# Substitutions in a nanobody designed against a Rho termination factor domain

The target was the Rho termination factor N-terminal domain from Popillia japonica. Its binding site was a mostly helical surface, rich in aliphatic side chains and bordered by loops.

Target sequence: MVNSAIKNLKDGALSETIVVNYIGNYYMKGWITEDEMQIALARVIAIAAGEPDPADIIDYESMTLTELKALAKERGLSGYSSMSKSELIALLESGGETEE

Starting nanobody (VHH) sequence: QVQLVESGGGLVQAGGSLRLSCAASGFTISDNTIHWYRQAPGKEREWVAAIIVSLDYTHYADSVKGRFTISRDNAKNTVYLQMNSLKPEDTAVYYCNVKVSRGLSYSEDYWGQGTQVTVSS

The two are predicted to dock like this:
């Protein structure tokens, strides 16, 4: 329900006001918790404001070194196999631009 | 006709406070989400905060969390931005914005003319 409403916001199929009303109604009907509503509304506001969707923001510090290396491989980066966690996070945040 | 008018800007020393107003006409704030943006000279416009009035839900950019607070007065059809602990980097023109729904997928985007906030060190 929430993910479909947010997808429709991203796709331009539903306006901000309509999606806010849907999410508010889901909470009032007991279909989602207050915490779920709060997370969804933060996403709606960010998307409507032209900001990154909070759900797409990666918390690299919460990932293991193995997970970070897998992500670097998925993104087509190289040179990461011997990096420390902090070095690898810096690489991922830069988008792979290491001119040194 | 939809109109947003910001006021309350001015010159303040670092650590000071200002309260901005966004007075709305031509629509009811109670049915809408009001956003605040700011634009510093030579920089792109930056989102600051928003209030979903019907749900009394507020959300803030990380750079202003704990220092800025949105409130509203539905009877005056006005939204406020209380700015505390102001820093020189808060210097900008502040705008309020609303996306008024005209259909399921259609909305019209309205901006105020802005109010200048200048924070001196």
């Amino acid at each position: 329900m929430v993910n479909s409403a947010i997808k429709n916001l991203k796709d331009g199929a539903l306006s901000e006001t309509i999606v806010v009303n849907y999410i508010g109604n889901y909470y009032m009907k007991g279909w989602i918790t207050e915490d779920e509503m709060q997370i969804a509304l933060a996403r709606v506001i960010a998307i409507a404001a032209g900001e990154p969707d909070p759900a797409d923001i990666i918390d690299y510090e919460s990932m293991t070194l193995t997970e970070l290396k897998a992500l670097a491989k998925e993104r087509g980066l190289s040179g990461y196999s011997s990096m420390s966690k902090s070095e690898l996070i810096a690489l991922l945040e830069s988008g792979g631009e290491t001119e040194e | 006709q939809v109109q947003l008018v910001e006021s309350g800007g001015g010159l303040v020393q670092a650590g000071g406070s200002l309260r901005l107003s966004c007075a709305a006409s031509g629509f009811t704030i109670s049915d809408n989400t009001i956003h605040w943006y700011r634009q510093a000279p030579g920089k792109e416009r930056e989102w600051v905060a928003a209030i979903i009035v019907s749900l009394d839900y507020t959300h803030y950019a990380d750079s202003v969390k704990g220092r800025f607070t949105i409130s509203r007065d539905n009877a005056k059809n006005t939204v406020y931005l209380q700015m505390n602990s102001l820093k020189p980097e808060d210097t900008a023109v502040y705008y309020c914005n609303v996306k008024v729904s005209r259909g399921l997928s259609y909305s019209e985007d309205y901006w105020g003319q802005g109010t200048q906030v200048t924070v001196s060190s």

Residues were numbered sequentially along each chain, not by an antibody scheme. In the starting complex, the binder's CDR2 lay against target Val20, Gly24, Gln38, Leu41, Ala42 and Ile45, while CDR1 met target Glu16. CDR3 reached target Ala13, Ser15, Thr17, Ile18 and Ala48, and the framework touched target Ile45, Ala49 and Glu51.

Each mutant was built from and compared with the template, meaning the best design up to that point. All structures and changes in binding were computed rather than measured.

## D31H + N32S

The D31H + N32S mutant, built from the starting template, was predicted to be much the weaker binder. Asp31 and Asn32 in CDR1 had only grazed target Thr17, and neither replacement made a lasting contact. The pair also removed a negative charge, but the small contact changes did not explain so large a decline.

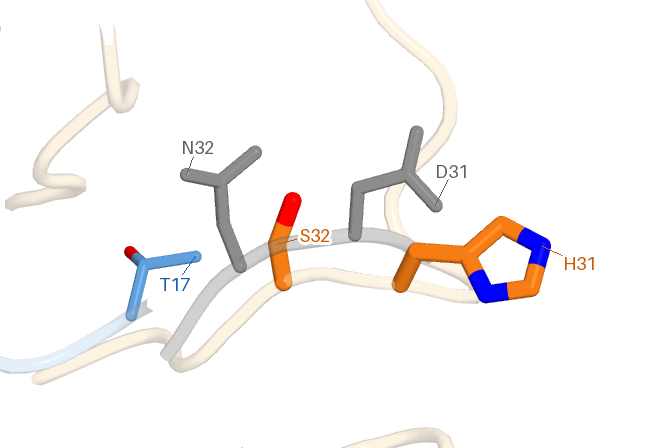
The D31H + N32S substitutions near target Thr17, with old side chains in gray, new ones in orange and target residues in blue. Only one of the repeated predictions is pictured each time, with dashes for its possible hydrogen bonds; the text goes by what most predictions agree on, which may be fewer bonds.

## N32I + L104G

Predicted binding after N32I + L104G was greatly reduced. Binder Ile32 remained marginal to target Thr17. In CDR3, Leu104 had rested on target Ile18 and formed a backbone-to-backbone hydrogen bond with target Ser15, and glycine kept neither interaction. Binder Ser101 also lost its bond to Ser15, and CDR2 lost contacts with target Ala42. Glycine may have loosened the loop, although its effect was not isolated.

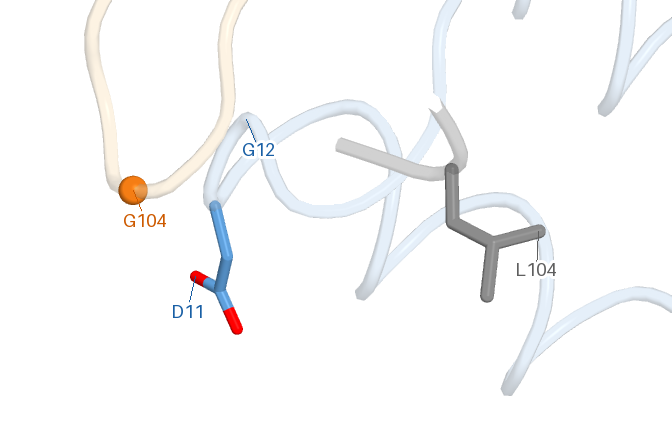
The L104G substitution with target Asp11 and Gly12, the old binder superimposed on the new pose.

## S105Y

With S105Y in place, modelled binding was weaker than for the template. Ser105 in CDR3 had sat against target Ala13, whereas tyrosine lay on neighbouring Leu14, and binder Ser101 lost its packing on target Thr17. The large ring may have disturbed the fit of CDR3 along the target loop.

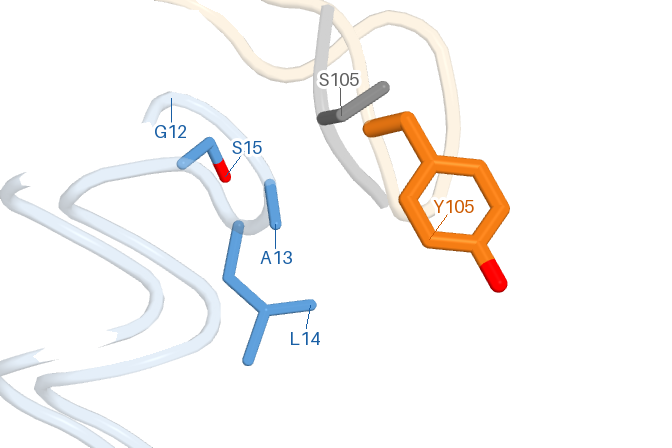
The S105Y substitution beside target Gly12, Ala13, Leu14 and Ser15.

## L104F

For the L104F mutant, predicted affinity held steady. Binder Phe104 preserved the backbone bond to target Ser15 and the packing on Ile18, and it also reached target Leu14. The position apparently accepted a larger hydrophobic group without benefiting from it, and the template kept leucine.

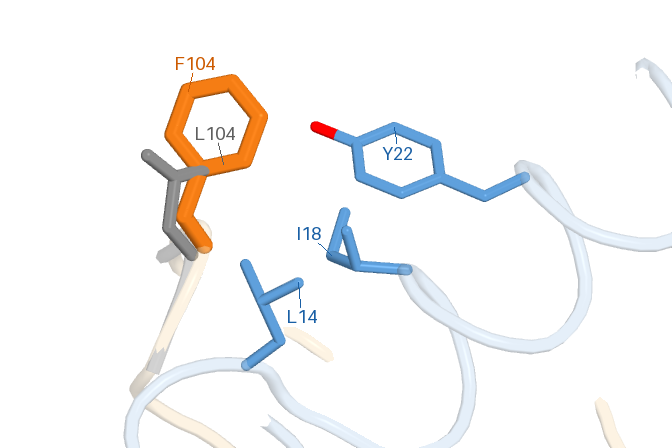
The L104F substitution with target Leu14, Ile18 and Tyr22.

## L55I + Y57T

The binder with L55I + Y57T was a weaker predicted hit than the template. In CDR2, Leu55 had covered target Gly24 and Leu41, while Tyr57 had lain across target Gln38, Leu41 and Ile45 and hydrogen-bonded to the backbone of Gln38 and Ala42. Ile55 only brushed target Met37 and Leu41, and Thr57 only Gln38 and Leu41. Together, the two β-branched residues probably left this helix poorly covered.

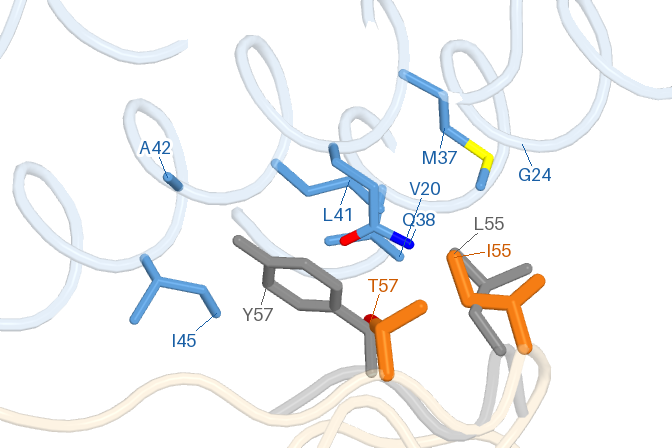
The L55I + Y57T substitutions with target residues including Gly24, Met37, Gln38, Leu41 and Ile45.

## Y57F + S107A

The Y57F + S107A mutant was predicted to be a stronger binder than the template and replaced it. Binder Phe57 gave up tyrosine's hydrogen bonds to the target backbone but packed against Gln38, Leu41, Ala42 and Ile45. Ala107 in CDR3 scarcely met target Ser15, like the serine before it. A ring without a hydroxyl may suit this largely nonpolar surface, but the gain could not be assigned to either substitution alone. Both were carried forward.

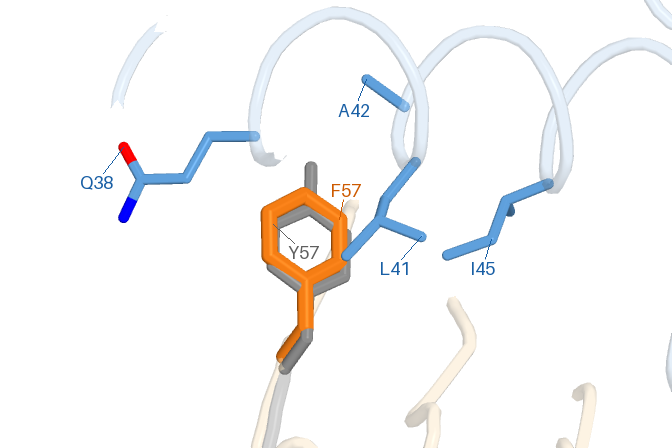
The Y57F substitution with target Gln38, Leu41, Ala42 and Ile45.

## F57L

Computed binding after F57L was sharply reduced. Of the four target residues under binder Phe57, leucine retained only Gln38. Binder Ala50 and Leu55 also lost their packing on target Ile45 and Leu41, respectively, and new contacts from binder His35 and Lys99 did not compensate. Hydrophobicity alone therefore seemed insufficient without the breadth of a ring.

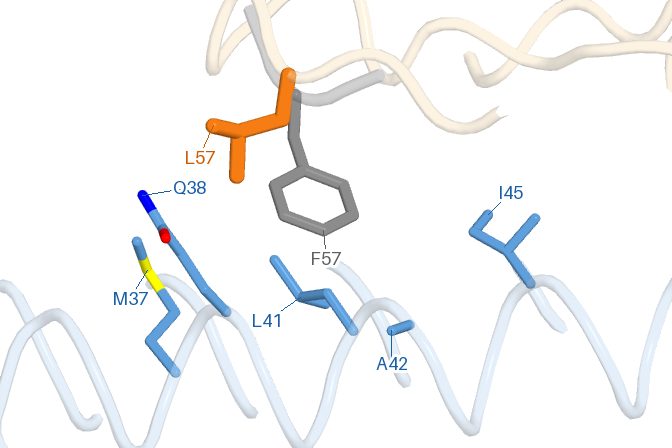
The F57L substitution with target Met37, Gln38, Leu41, Ala42 and Ile45.

## T33I + F57M

With T33I + F57M in place, binding was predicted to be weaker than for the template. Binder Ile33 kept threonine's contact with target Glu16 and added Val20. Binder Met57 held target Gln38 and Leu41 but released Ala42 and Ile45, and among other rearrangements, binder Ser101 lost its bond to target Ser15. The result was consistent with a preference for a ring at position 57, although Ile33 may have contributed.

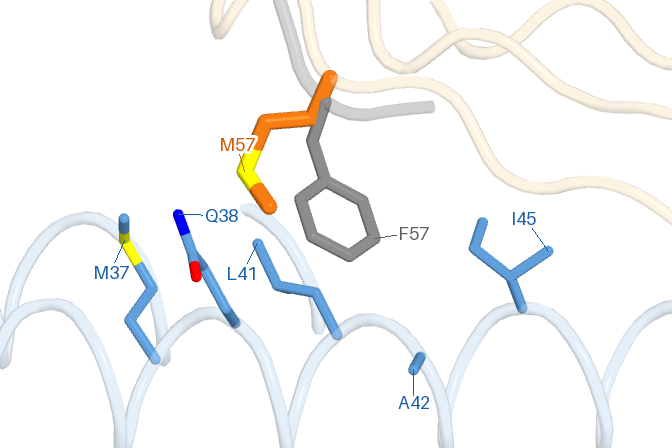
The F57M substitution with target Met37, Gln38, Leu41, Ala42 and Ile45.

## S105L

For the S105L mutant, modelled affinity declined. Leucine touched target Ala13 as serine had, while binder His35 gained packing on target Ile45 and binder Lys99 a bond to the backbone of target Ala48. These contacts did not account for the loss, though together with S105Y it suggested that bulk was unwelcome here.

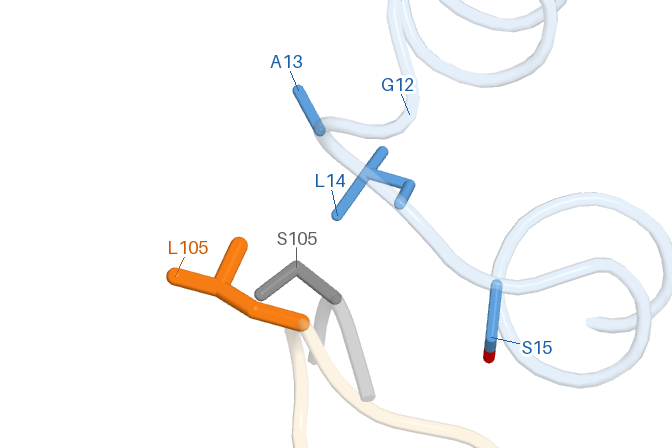
The S105L substitution beside target Gly12, Ala13, Leu14 and Ser15.

## I52H + L104M

The binder with I52H + L104M was a far weaker predicted hit than the template. Ile52 in CDR2 had bridged target Val20, Leu41 and Ile45, whereas histidine only skimmed Val20. Binder Met104 retained leucine's contacts and added target Leu14. Elsewhere, binder Thr33, Tyr37 and Trp47 lost contacts, and binder Asp56 bonded to target Gln38 but approached the like-charged target Glu34. A polar ring in the hydrophobic patch was the likelier cause, though it was not tested alone.

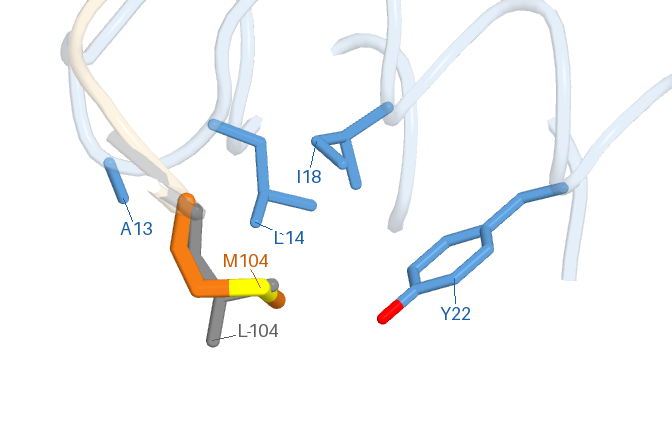
The L104M substitution with target Ala13, Leu14, Ile18 and Tyr22.

## L55F

The L55F mutant was predicted to bind neither more strongly nor more weakly than the template, and it was not retained. Binder Phe55 kept leucine's contacts with target Gly24 and Leu41 and extended to Val20 and Met37. As with L104F, wider contact brought no evident advantage.

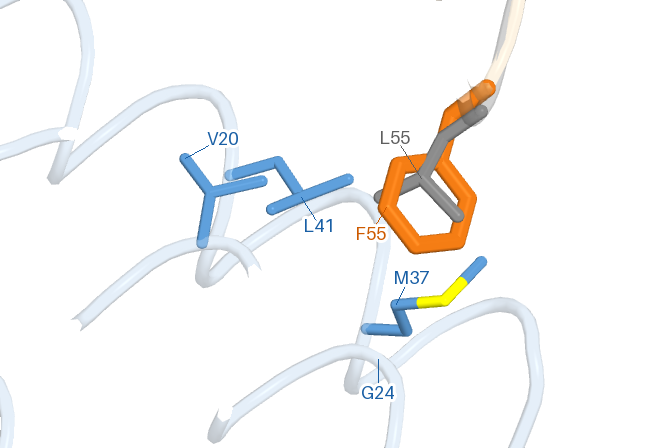
The L55F substitution with target Val20, Gly24, Met37 and Leu41.

## S101F

Predicted binding after S101F was reduced. Ser101 in CDR3 had hydrogen-bonded to target Ser15 and touched Thr17. Phenylalanine lay against target Thr17 and Ile18 but lacked the bond, suggesting that a small polar partner for Ser15 was worth more than added nonpolar surface.

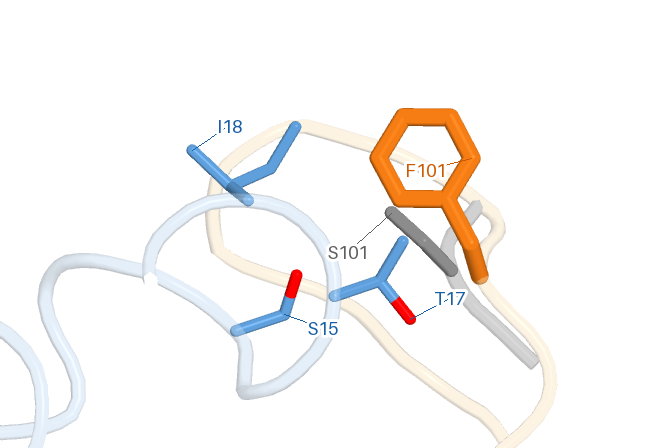
The S101F substitution with target Ser15, Thr17 and Ile18.

## R102Y

With R102Y in place, computed binding was stronger than for the template, and this mutant became the new template. Neither arginine nor tyrosine at this CDR3 position made a persistent target contact. However, binder His35 gained packing on target Ile45, and binder Lys99 a bond to the backbone of target Ala48. An indirect effect on loop shape or charge was plausible, but the same gains had accompanied the unfavorable S105L and could not alone explain the improvement.

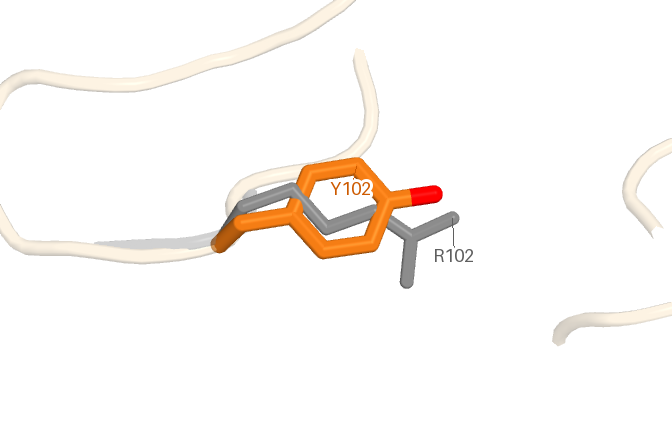
The R102Y substitution, with no target residue near enough to be drawn.

## F57I + G103R

For the F57I + G103R mutant, predicted affinity declined steeply. Binder Ile57 kept target Gln38 but lost Leu41, Ala42 and Ile45, and binder Leu55 came away from target Leu41. Arg103 in CDR3, like glycine, only grazed target Ser15 and Ile18. The resemblance to F57L pointed to loss of the ring, without excluding a cost from arginine.

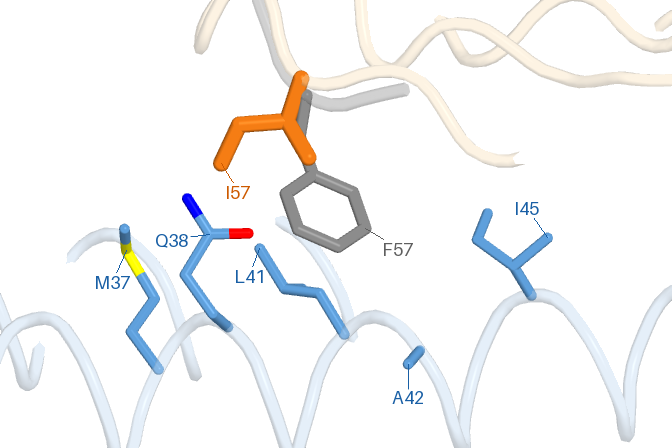
The F57I substitution with target Met37, Gln38, Leu41, Ala42 and Ile45.

## A50P

The binder with A50P was a much weaker predicted hit than the template. Proline touched target Ile45 as alanine had, and binder Trp47 gained target Ala46, but binder Tyr37 and His59 lost their packing on target Ala49 and Ala42, respectively. Proline restricts the backbone and lacks an amide hydrogen, so it may have distorted the strand leading into CDR2.

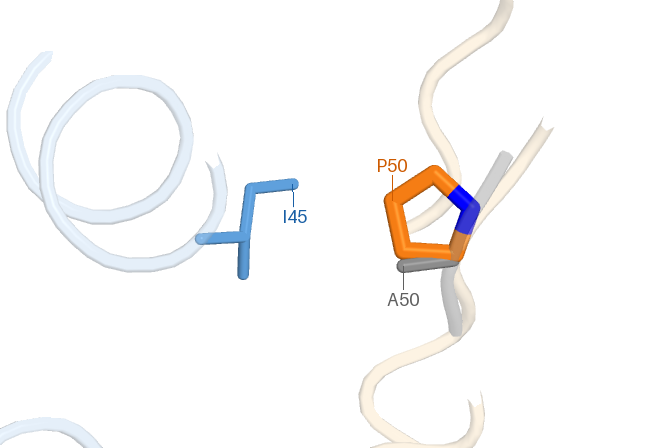
The A50P substitution beside target Ile45.

## T33A + H59Y

The T33A + H59Y mutant was modelled as neither a stronger nor a weaker binder, and the template stood. Binder Ala33 had only slight contact with target Glu16, on which threonine had rested, while binder Tyr59 matched histidine's contacts with target Ala42 and Ile45. Either both substitutions were tolerated or their effects cancelled.

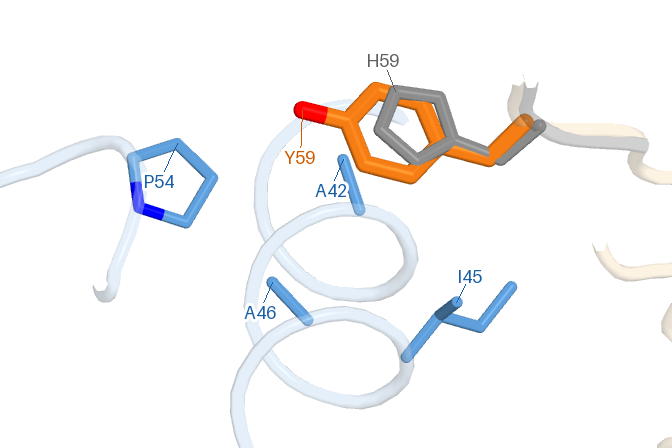
The H59Y substitution with target Ala42, Ile45, Ala46 and Pro54.

## S101L + L104G

Expected binding after S101L + L104G was reduced. Binder Leu101 exchanged serine's bond to target Ser15 for packing on Thr17 and Ile18. In this template, binder Leu104 had covered target Leu14 and Ile18 and bonded to the Ser15 backbone, whereas glycine merely brushed Ile18. Binder Tyr37 and Lys99 also lost their bonds to target Ala49 and Ala48, though Lys99 gained one to target Thr17. Losing both links to Ser15 probably contributed to the decline.

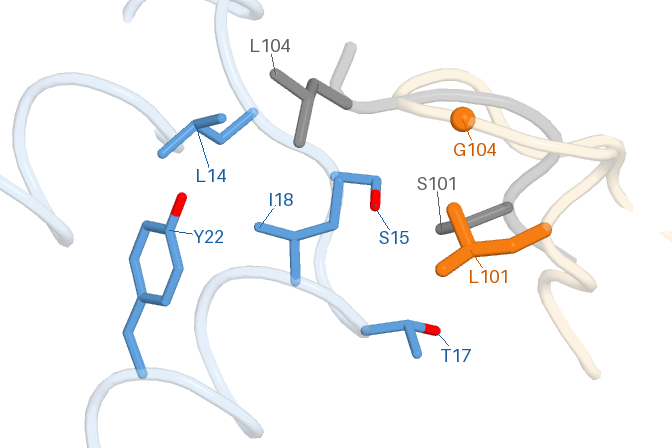
The S101L + L104G substitutions with target Leu14, Ser15, Thr17, Ile18 and Tyr22.

## K99G + S105T

With K99G + S105T in place, predicted binding was far weaker than for the template. Lys99 in CDR3 had lain against target Ala48 and bonded to its backbone, while glycine made only a glancing contact with target Thr17. Binder Thr105 lost serine's contact with target Ala13, binder Leu104 left target Leu14, and the nanobody shifted on the target. Either substitution could have unseated CDR3.

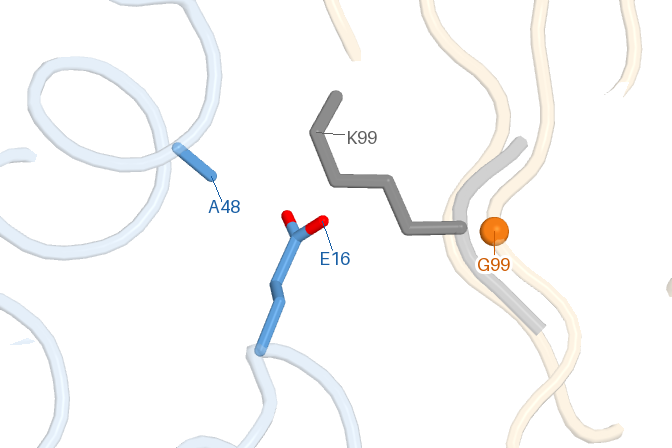
The K99G substitution with target Glu16 and Ala48.

## S101G + L104V

For the S101G + L104V mutant, computed affinity declined. Binder Gly101 lost serine's hydrogen bond to target Ser15. Binder Val104 kept the backbone bond to that residue but no longer packed against target Leu14 or Ile18, presumably because it was too short. The backbone bond alone apparently could not make up for the two losses.

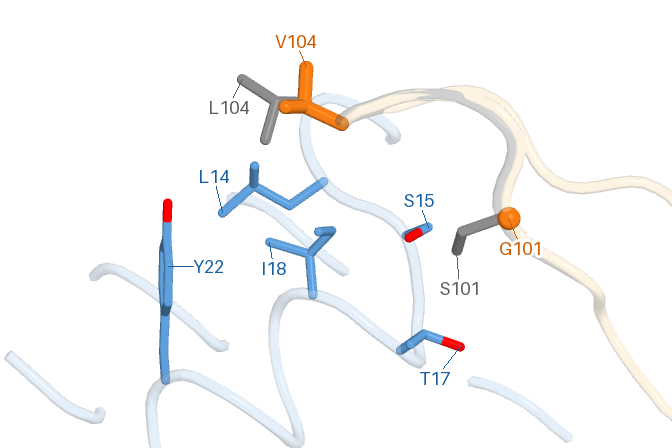
The S101G + L104V substitutions with target Leu14, Ser15, Thr17, Ile18 and Tyr22.

## Y57F + R102Y + S107A

The best design overall carried Y57F + R102Y + S107A. It was predicted to bind far more strongly than the starting nanobody, and its interface was modelled with confidence.

Final sequence: QVQLVESGGGLVQAGGSLRLSCAASGFTISDNTIHWYRQAPGKEREWVAAIIVSLDFTHYADSVKGRFTISRDNAKNTVYLQMNSLKPEDTAVYYCNVKVSYGLSYAEDYWGQGTQVTVSS

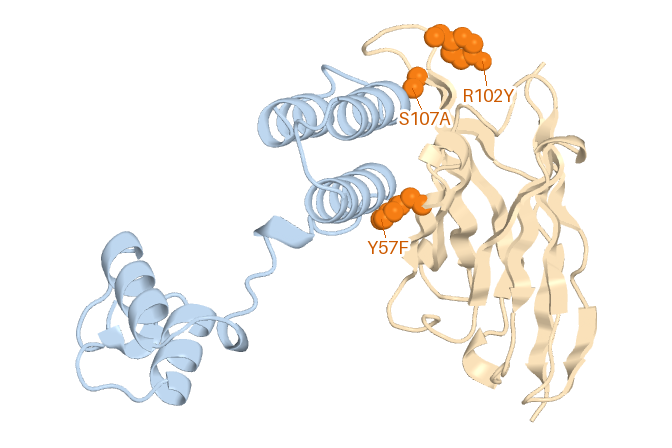
The whole final complex, with the target in pale blue, the binder in pale orange and the side chains that differ from the start as orange spheres.

The predictions favored hydrophobic coverage of target Val20, Leu41, Ala42 and Ile45 by CDR2. The clearest preference was for an aromatic ring at binder position 57, with phenylalanine in the best design. Around it lay aliphatic Ile52, small Ala50, leucine or phenylalanine at 55, and histidine or possibly tyrosine at 59. Binder His35 bonded to target Glu16, and framework Tyr37 and Trp47 covered the region around target Ala49, but none of these three was varied.

In CDR3, the predictions favored hydrogen bonds to target Ser15 from both Ser101 and the backbone of residue 104, with leucine or phenylalanine at 104 to cover target Leu14 and Ile18. The favored designs also kept a small serine at 105 against target Ala13, and the best used Lys99 to reach target Ala48. Tyrosine was preferred to arginine at binder position 102 despite lacking a steady contact.

The binder substitutions to avoid, on these predictions, were nonaromatic residues at 57, proline at 50 and bulky side chains at 101 or 105. Histidine at 52, glycine at 99, 101 or 104, and replacements of Asn32 also accompanied weaker predicted binding, though each was tested only alongside another substitution.